# Designing an antibody against a NIL domain-containing protein

The target is a NIL domain-containing protein from Actinomycetota, possibly just one domain of it: MTTSQRLFVSFPEALVDRPMVYEIIKRFDVIPSIRRANVEEHSGWTILEISGEAQSIADSIAYLEELGCTVNQMEGDVLQG

The starting antibody Fv, numbered sequentially along each chain, is: VH: DVQLQESGPSLVKPSQTLSLTCSVTGDVYIVGIWSWIRKFPGNRLEYMGYVALSGRTVYNPSLKSRISITRDTSKNQYYLDLNSVTTEDTATYYCANGPLEYWGQGTLVTVSA VL: DIVLTQSPATLSVTPGNSVSLSCRASQSVRKALHWYQQKSHESPRLLIKYADDRASGIPSRFRGRGRGTRFRLSINSVETEDFGMYFCQQDSRRNNTFGGGTKLEIK

Modelled complex:
């Protein structure tokens, strides 16, 4: 069953050039949609809406966190930067 | 460019702890997954485990009771401790970063009485 | 754990001919399967990531394909510098595993 979650993802400088969205698609068969992004020289953030099976979305979040991202769920909560 | 270098003893006695250091230099950021891999005689590779930026570790189940992977981010160093070694732990040990994109040159460790 | 079975164990080829190496996973790894080359006295080198995406600097004669449990690495027109060991590796789960390797040698 396909569901979706909206996530606030922040990432440090080392990940600015890493194609993390490509990676989660390949690894977990999810469909991310970039809603907003701000990419600076030394950091960045993005708001992703990720669609897929619930476990695949959970695995995607875990992967992003293992790489060094901070991932916060926006569903029902407002994340302030 | 990123360079990884393994260092430590080349000879360890059975029952002792094998301790290795991975030093990282160049244009390195403290992110991603930091792994230890070993190659046995006969060209078999074994993934030993990793430490993530968060400090979370994941170990190969066959080594879980004996392995520890730690880091010191202030020194850009990552460490492997393998306890209670036997001659079967003789191998070339590698550190690697990311999804195994960057590798050290490897260090041969012989376990012998 | 996910077991990766590579075949054949040894593959002899005359330079200029083409070969295909196999890697089979005991469970689906989706596309999280990667190929490495290791020559004598060198560290492994990433060739193909995510089943079919060539790593930077890798010649176009190397091609990967597959998803799920069955994967192949093709080398079109093998060159003398291509001889050595080839490994597949999966990281679809946190516990990474390697295949047993295929030795590519001159016939």
């Amino acid at each position: 069953m396909t569901t979706s979650q909206r996530l606030f993802v922040s990432f440090p400088e080392a990940l600015v050039d890493r194609p993390m969205v490509y990676e989660i698609i390949k690894r977990f068969d999810v469909i991310p949609s970039i809603r907003r992004a701000n990419v600076e020289e030394h950091s960045g953030w993005t708001i992703l809406e990720i669609s897929g099976e619930a476990q695949s979305i959970a695995d995607s979040i875990a992967y992003l966190e293992e790489l060094g991202c901070t991932v916060n769920q926006m569903e029902g909560d407002v994340l302030q930067g | 460019d990123v360079q990884l270098q393994e260092s430590g003893p080349s000879l360890v006695k059975p029952s002792q702890t094998l301790s290795l250091t991975c030093s990282v230099t160049g244009d390195v950021y403290i992110v991603g997954i930091w792994s230890w891999i070993r190659k046995f005689p006969g060209n078999r590779l074994e993934y030993m485990g990793y430490v993530a930026l968060s400090g979370r570790t994941v170990y190969n189940p066959s080594l879980k009771s004996r392995i520890s992977i730690t880091r010191d981010t202030s020194k850009n160093q990552y460490y492997l401790d393998l306890n209670s070694v036997t001659t079967e732990d003789t191998a070339t040990y590698y550190c690697a970063n990311g999804p195994l994109e960057y590798w050290g040159q490897g260090t041969l460790v012989t376990v012998s009485a | 754990d996910i077991v990766l079975t590579q075949s054949p164990a040894t593959l002899s080829v005359t330079p200029g001919n083409s070969v295909s190496l196999s890697c089979r996973a005991s469970q689906s790894v989706r596309k999280a399967l990667h190929w490495y080359q290791q020559k004598s006295h060198e560290s492994p080198r990433l060739l193909i990531k995510y089943a079919d995406d060539r790593a930077s600097g890798i010649p176009s004669r190397f091609r990967g394909r597959g998803r799920g449990t069955r994967f192949r690495l093709s080398i079109n027109s093998v060159e003398t510098e291509d001889f050595g060991m080839y490994f597949c590796q999966q990281d679809s789960r946190r516990n990474n595993t390697f295949g047993g390797g295929t030795k590519l040698e001159i016939k």

All structures and mutation effects here are computed predictions, not measurements.

## Round 1

Light Asp53, in CDR-L2, hydrogen-bonds to target Tyr22. Is D53E bad news for predicted binding? Yes, and the variant has no reliable pose. The charge is unchanged, so glutamate's extra length is the likely problem.

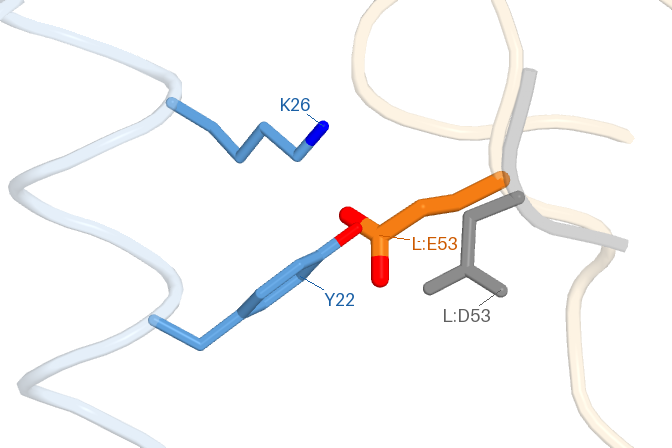
Light D53E overlaid on the parent pose near target Tyr22 and Lys26, with the old side chain gray, the new one orange and the target blue. These views use one predicted model apiece and draw its polar contacts as dashes; the description keeps to bonds found in a majority of the models.

## Round 2

Heavy Leu53, in CDR-H2, rests against target Gly68, while light Ala32, in CDR-L1, makes no consistent contact. Do heavy L53M and light A32Y together raise, lower or preserve predicted binding? They lower it sharply, leaving no dependable pose. Tyrosine may be too bulky here, but either mutation could be responsible.

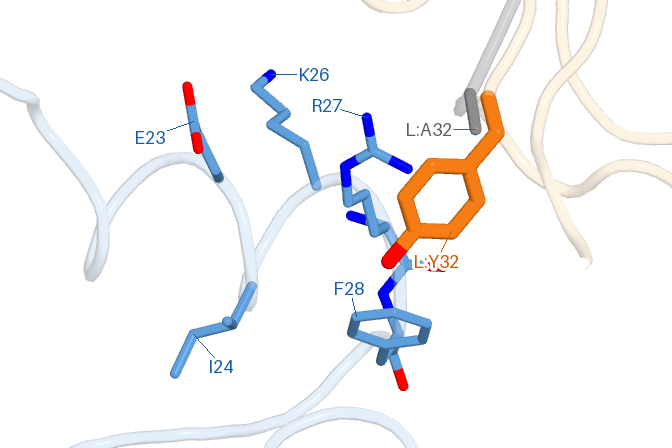
Light A32Y overlaid on the parent pose near target Lys26, Arg27 and Phe28.

## Round 3

Light Asp91, in CDR-L3, holds target Arg27 through a salt bridge and a backbone hydrogen bond. What's the verdict on D91Y? Very unfavourable: predicted binding is far weaker, and the placement becomes uncertain. Tyrosine is larger and uncharged, so it probably deprives the arginine of a well-fitted partner.

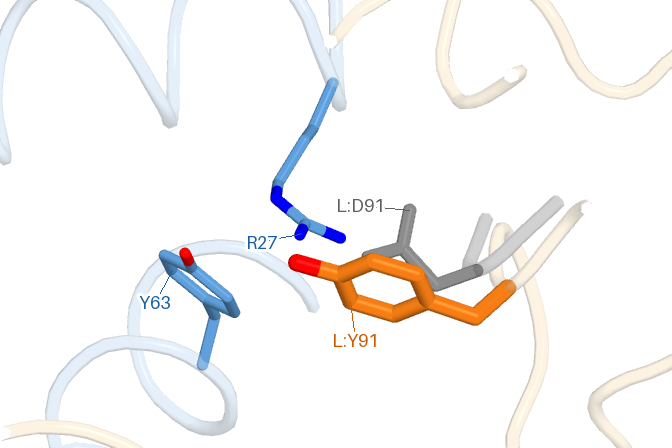
Light D91Y overlaid on the parent pose near target Arg27 and Tyr63.

## Round 4

Light Arg30, in CDR-L1, lies against target Phe28 and forms a salt bridge with target Asp29. Would R30E compromise the predicted hold? Yes, severely, and no convincing pose emerges. Reversing the charge presumably turns attraction to Asp29 into repulsion.

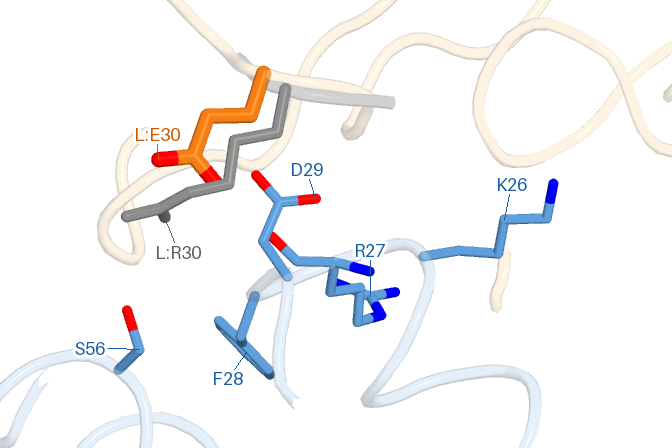
Light R30E overlaid on the parent pose near target Phe28 and Asp29.

## Round 5

Heavy Ile33, in CDR-H1, only grazes target Glu66. Is the I33R variant predicted to bind less or more avidly than the parent sequence? More avidly, and it becomes the new parent.

Arg33 forms a salt bridge with Glu66, and heavy Ser54 settles against the same glutamate, while light Arg94 loses its bridge to it. A long, positive side chain seems to suit this acid well enough to offset sitting near target Arg27.

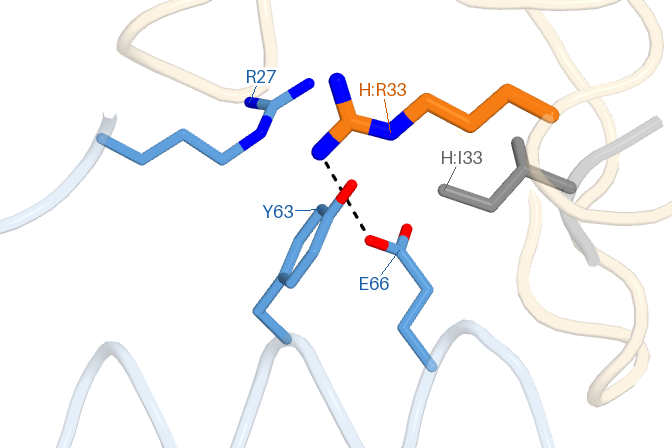
Heavy I33R with target Arg27, Tyr63 and Glu66.

## Round 6

Light Tyr50, in CDR-L2, lies along a target helix, touching Tyr22, Glu23, Lys26 and Arg27 and hydrogen-bonding to the last. Is Y50R bad news for predicted binding? Yes, very bad, with no trustworthy pose. The mutation probably gives up the ring's broad packing while pushing positive charge toward Lys26 and Arg27.

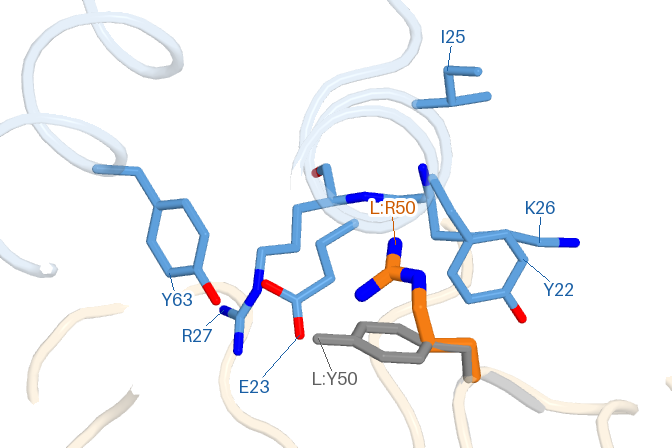
Light Y50R overlaid on the parent pose near target Tyr22, Glu23, Lys26 and Arg27.

## Round 7

Heavy Leu53 now leans on target Leu67. Does L53G raise, lower or preserve predicted binding? It raises it, and the mutation is carried forward.

Gly53 makes a backbone-to-backbone hydrogen bond with target Glu66, and light Arg94 regains its salt bridge there. Shedding the bulky side chain may let CDR-H2 sit closer to the end of this target helix.

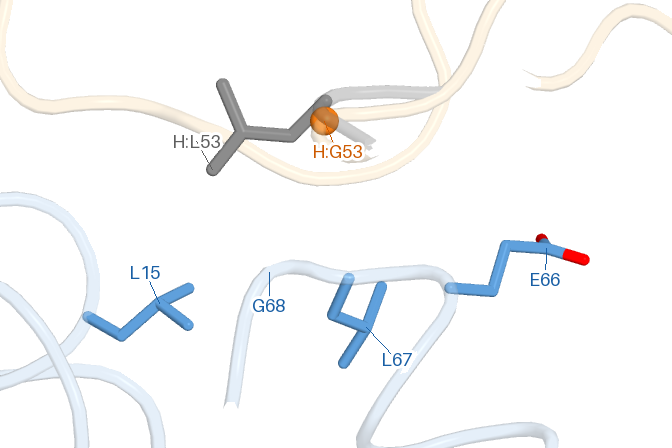
Heavy L53G with target Glu66, Leu67 and Gly68.

## Round 8

Light Ala32 now brushes target Lys26 and Arg27. What's the verdict on A32W? Strongly unfavourable, with much weaker predicted binding and no settled pose. There is probably too little room against the helix for a large ring, which would also fit round 2.

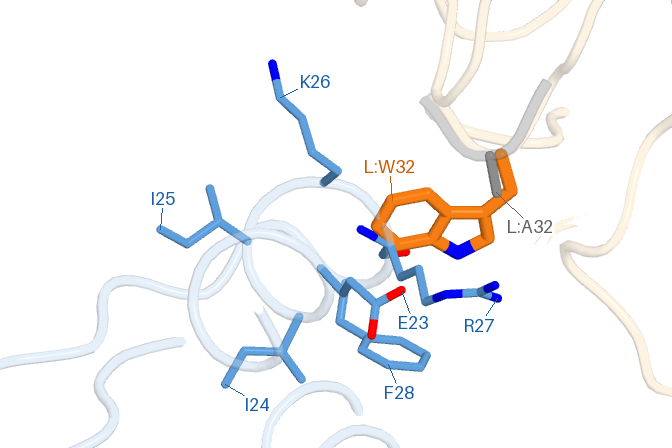
Light A32W overlaid on the parent pose near target Lys26, Arg27 and Phe28.

## Round 9

Light Asp53 still hydrogen-bonds to target Tyr22. Would D53E compromise the predicted hold in the current parent sequence? Yes, it plainly weakens it.

This time Glu53 keeps the hydrogen bond and also packs against Tyr22, so the contacts don't explain the loss. Perhaps the longer, more flexible side chain costs more to hold in place.

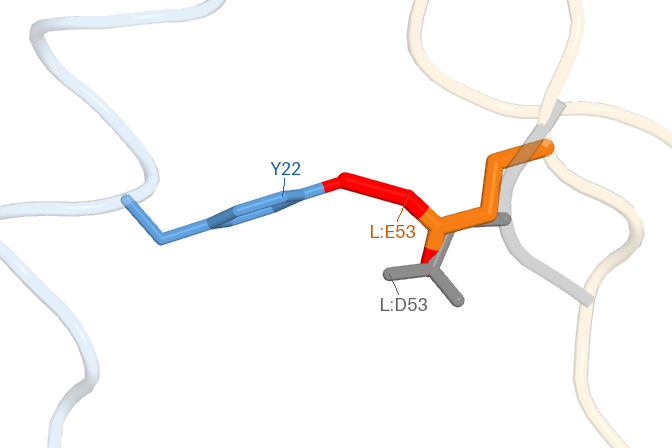
Light D53E with target Tyr22.

## Round 10

Heavy Gly53 bonds to the backbone of target Glu66, and light Ser92, in CDR-L3, skims target Phe28. With heavy G53A and light S92E, is the variant expected to bind less or more avidly? Less avidly.

Ala53 keeps the backbone bond, and Glu92 only brushes target Arg27 and Phe28. Heavy Gly32 gains a backbone bond with target Leu67, while heavy Ser54 loses a hydrogen bond to the Glu66 backbone. A shifted loop or a poorly paired charge could be the cost, but the two cannot be separated.

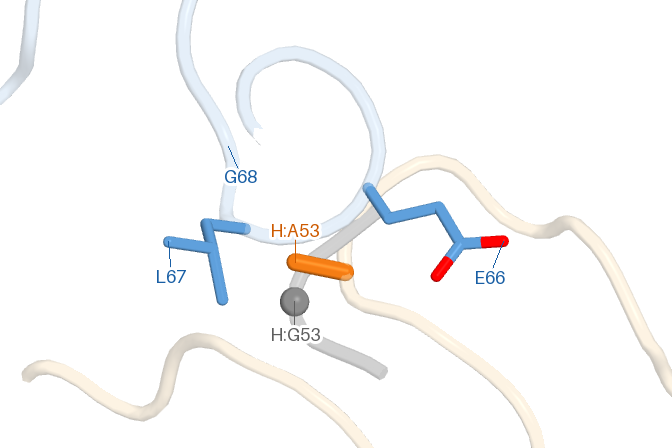
Heavy G53A with target Glu66, Leu67 and Gly68.

## Round 11

Light Lys31, in CDR-L1, rests on target Lys26 despite their like charges, and their backbones share a hydrogen bond. Is K31Y bad news for predicted binding? No, neither good nor bad, and the parent stays.

Tyr31 still packs against Lys26, but the backbone bond goes, as does the salt bridge from light framework Arg67 to target Asp29. Relief from repulsion may balance those losses.

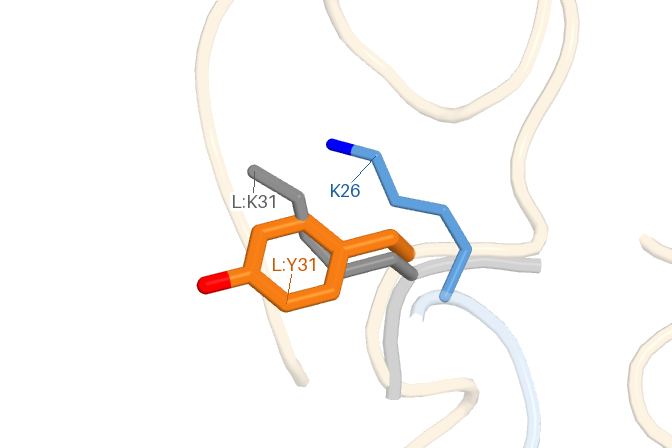
Light K31Y with target Lys26.

## Round 12

Heavy Pro99, in CDR-H3, makes only glancing contact with target Glu23. Does P99F raise, lower or preserve predicted binding? It lowers it greatly.

Phe99 reaches target Arg18, Tyr63 and Leu67, yet hydrogen bonds disappear from heavy Ser54 to the target's Glu66 backbone and from light Tyr50 to target Glu23. The ring may wedge the partners apart, or the loop may need proline's rigidity. Added contact need not mean better fit.

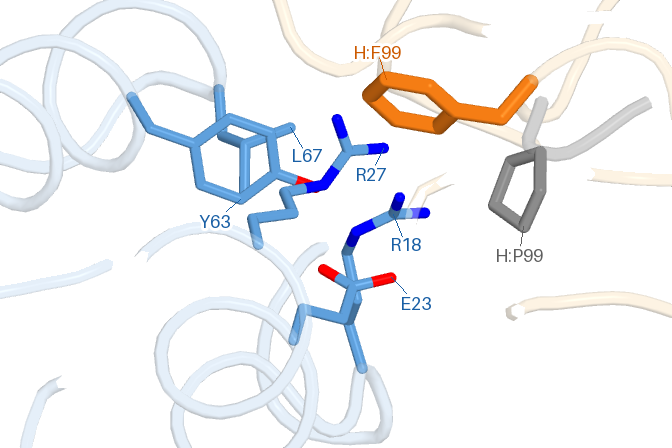
Heavy P99F with target Arg18, Glu23, Tyr63 and Leu67.

## Round 13

Light Ala32 sits lightly against target Lys26 and Arg27, and light Asp91 pairs with that arginine. What's the verdict on A32L with D91M? Very unfavourable: predicted binding falls steeply and the pose is unresolved. Crowding at position 32 and losing the acid at 91 both fit earlier rounds, though neither is isolated here.

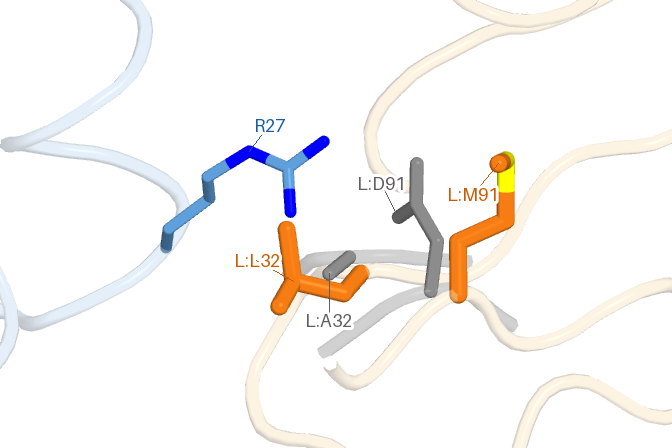
Light A32L and D91M overlaid on the parent pose near target Arg27.

## Round 14

Heavy Gly53 and Ser54 both bond to the backbone of target Glu66, and Ser54 also packs against it. Would G53D with S54G compromise the predicted hold? Unlikely; it stays about the same, and the parent is kept.

Asp53 only skims target Glu66 and Leu67, while Gly54 retains a backbone bond. Heavy Arg56 takes over from light Arg94 in bridging to Glu66, suggesting that this region can rearrange and compensate.

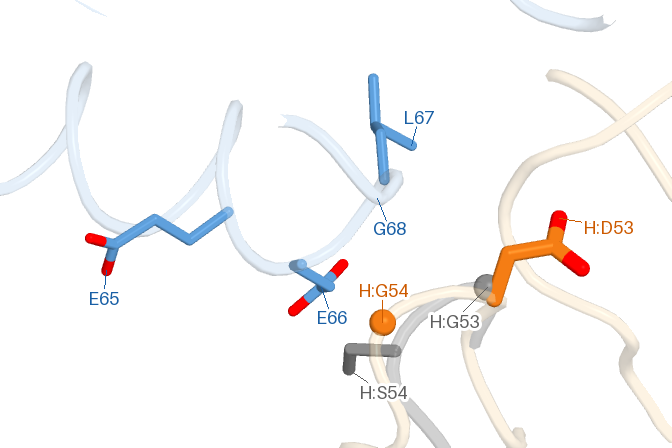
Heavy G53D and S54G with target Glu66, Leu67 and Gly68.

## Round 15

Light Arg94, in CDR-L3, forms a salt bridge with target Glu66. Is the R94H variant predicted to bind less or more avidly? About equally, so it is not adopted.

His94 finds no lasting contact, but heavy Arg56 again bridges to Glu66. With other arginines nearby, this one appears replaceable.

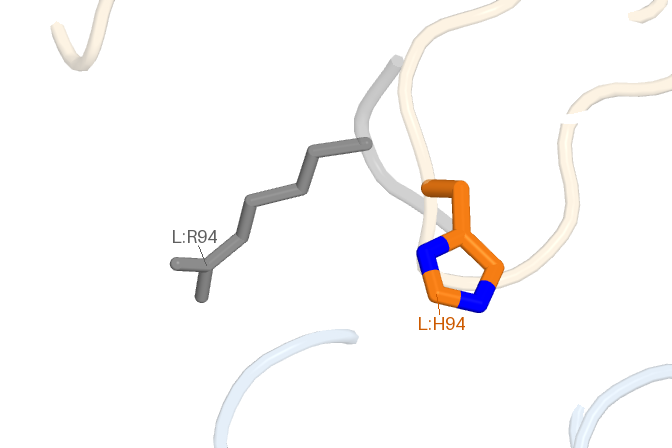
Light R94H, with the old binder overlaid on the new pose and no target residue close enough to draw.

## Round 16

Heavy Tyr29, in CDR-H1, lies against target Glu13 and Ala14. Is Y29F bad news for predicted binding? No, it makes little difference, and the parent stands.

Phe29 has no consistent contact. Heavy Gly32 gains a backbone bond with target Leu67, and light Tyr50 loses its hydrogen bond to target Glu23. The tyrosine's contacts probably contribute little, or their loss is offset.

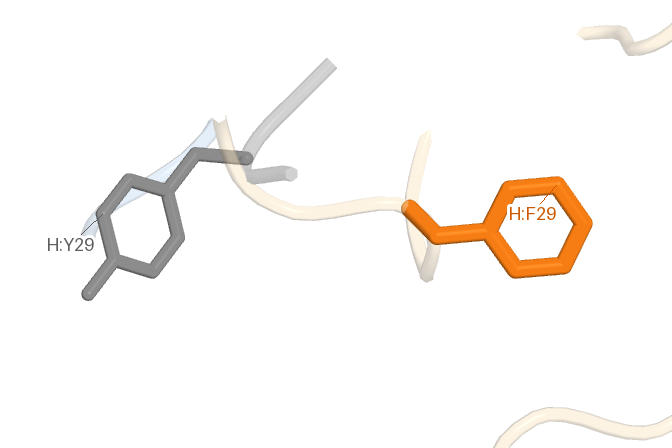
Heavy Y29F, with the old binder overlaid on the new pose and no target residue close enough to draw.

## Round 17

Heavy Gly98, in CDR-H3, hydrogen-bonds through its backbone to target Arg18, and light Ser92 just reaches target Phe28. Do heavy G98D and light S92Y raise, lower or preserve predicted binding? They raise it, and both enter the parent sequence.

Asp98 forms salt bridges with target Arg18 and Arg27. Tyr92 packs against Arg27 and Phe28, and light Ala32 now presses on Arg27 too. Heavy Gly53 loses its backbone bond to target Glu66, and light Tyr50 its bond to target Glu23. Charge pairing and aromatic packing around Arg27 plausibly outweigh these losses, though neither mutation can be credited alone.

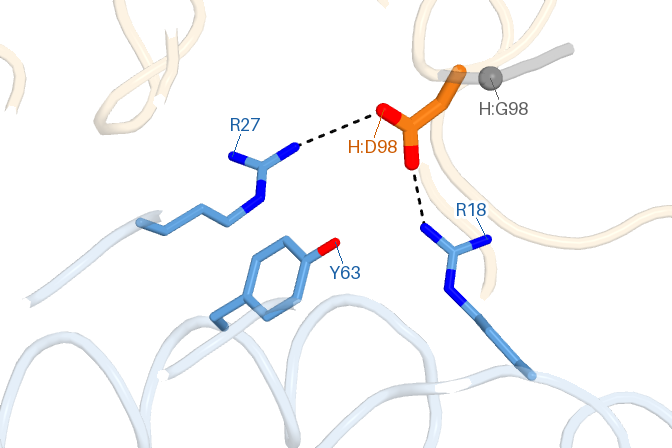
Heavy G98D with target Arg18, Arg27 and Tyr63.

## Round 18

Light Lys31 still packs against the like-charged target Lys26 and bonds to its backbone. What's the verdict on K31R? Neutral: predicted binding is essentially unchanged, and the parent stays. Arg31 reproduces the same contacts and the same charge conflict, which probably explains the tie.

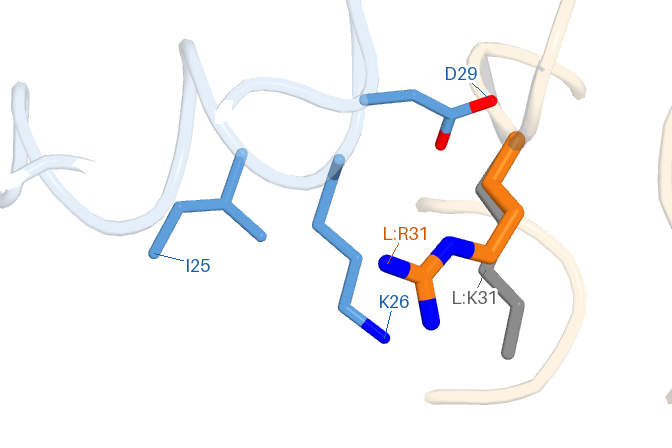
Light K31R with target Ile25, Lys26 and Asp29.

## What this target wants

The best design comes from round 17 and carries heavy I33R, L53G and G98D with light S92Y. Its modelled interface is confident, and its predicted binding is far better than at the start.

Its sequence is: VH: DVQLQESGPSLVKPSQTLSLTCSVTGDVYIVGRWSWIRKFPGNRLEYMGYVAGSGRTVYNPSLKSRISITRDTSKNQYYLDLNSVTTEDTATYYCANDPLEYWGQGTLVTVSA VL: DIVLTQSPATLSVTPGNSVSLSCRASQSVRKALHWYQQKSHESPRLLIKYADDRASGIPSRFRGRGRGTRFRLSINSVETEDFGMYFCQQDYRRNNTFGGGTKLEIK

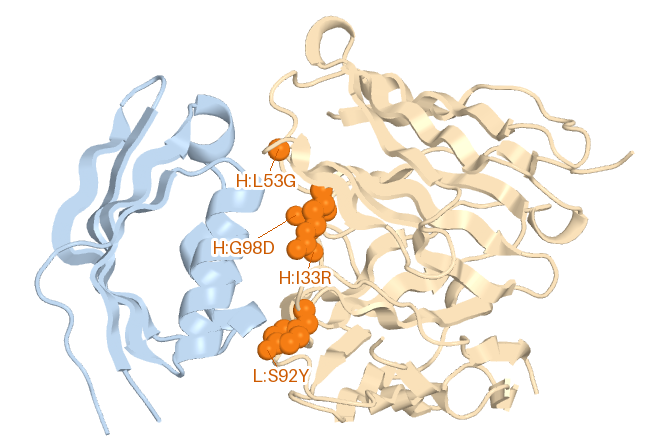
The whole final complex, with the target pale blue, the binder pale orange and side chains that differ from the start as orange spheres.

The predictions favor surrounding target Arg27 with acids and aromatic rings: light Asp91 and Tyr50, joined by the jointly introduced heavy Asp98 and light Tyr92. Asp98 also pairs with target Arg18. They favor positive partners for the target's acids, especially light Arg30 for Asp29 and heavy Arg33 for Glu66, with heavy Ser54 bonding to the Glu66 backbone. Glycine is preferred to leucine at heavy 53, and aspartate to glutamate at light 53, beside target Tyr22.

Light 31, light 94 and heavy 29 tolerate the substitutions tried. The predictions argue against bulk at light 32 or heavy 99, reversing the charge at light 30, removing the acid at light 91, and replacing light Tyr50 with a positive residue beside target Lys26 and Arg27.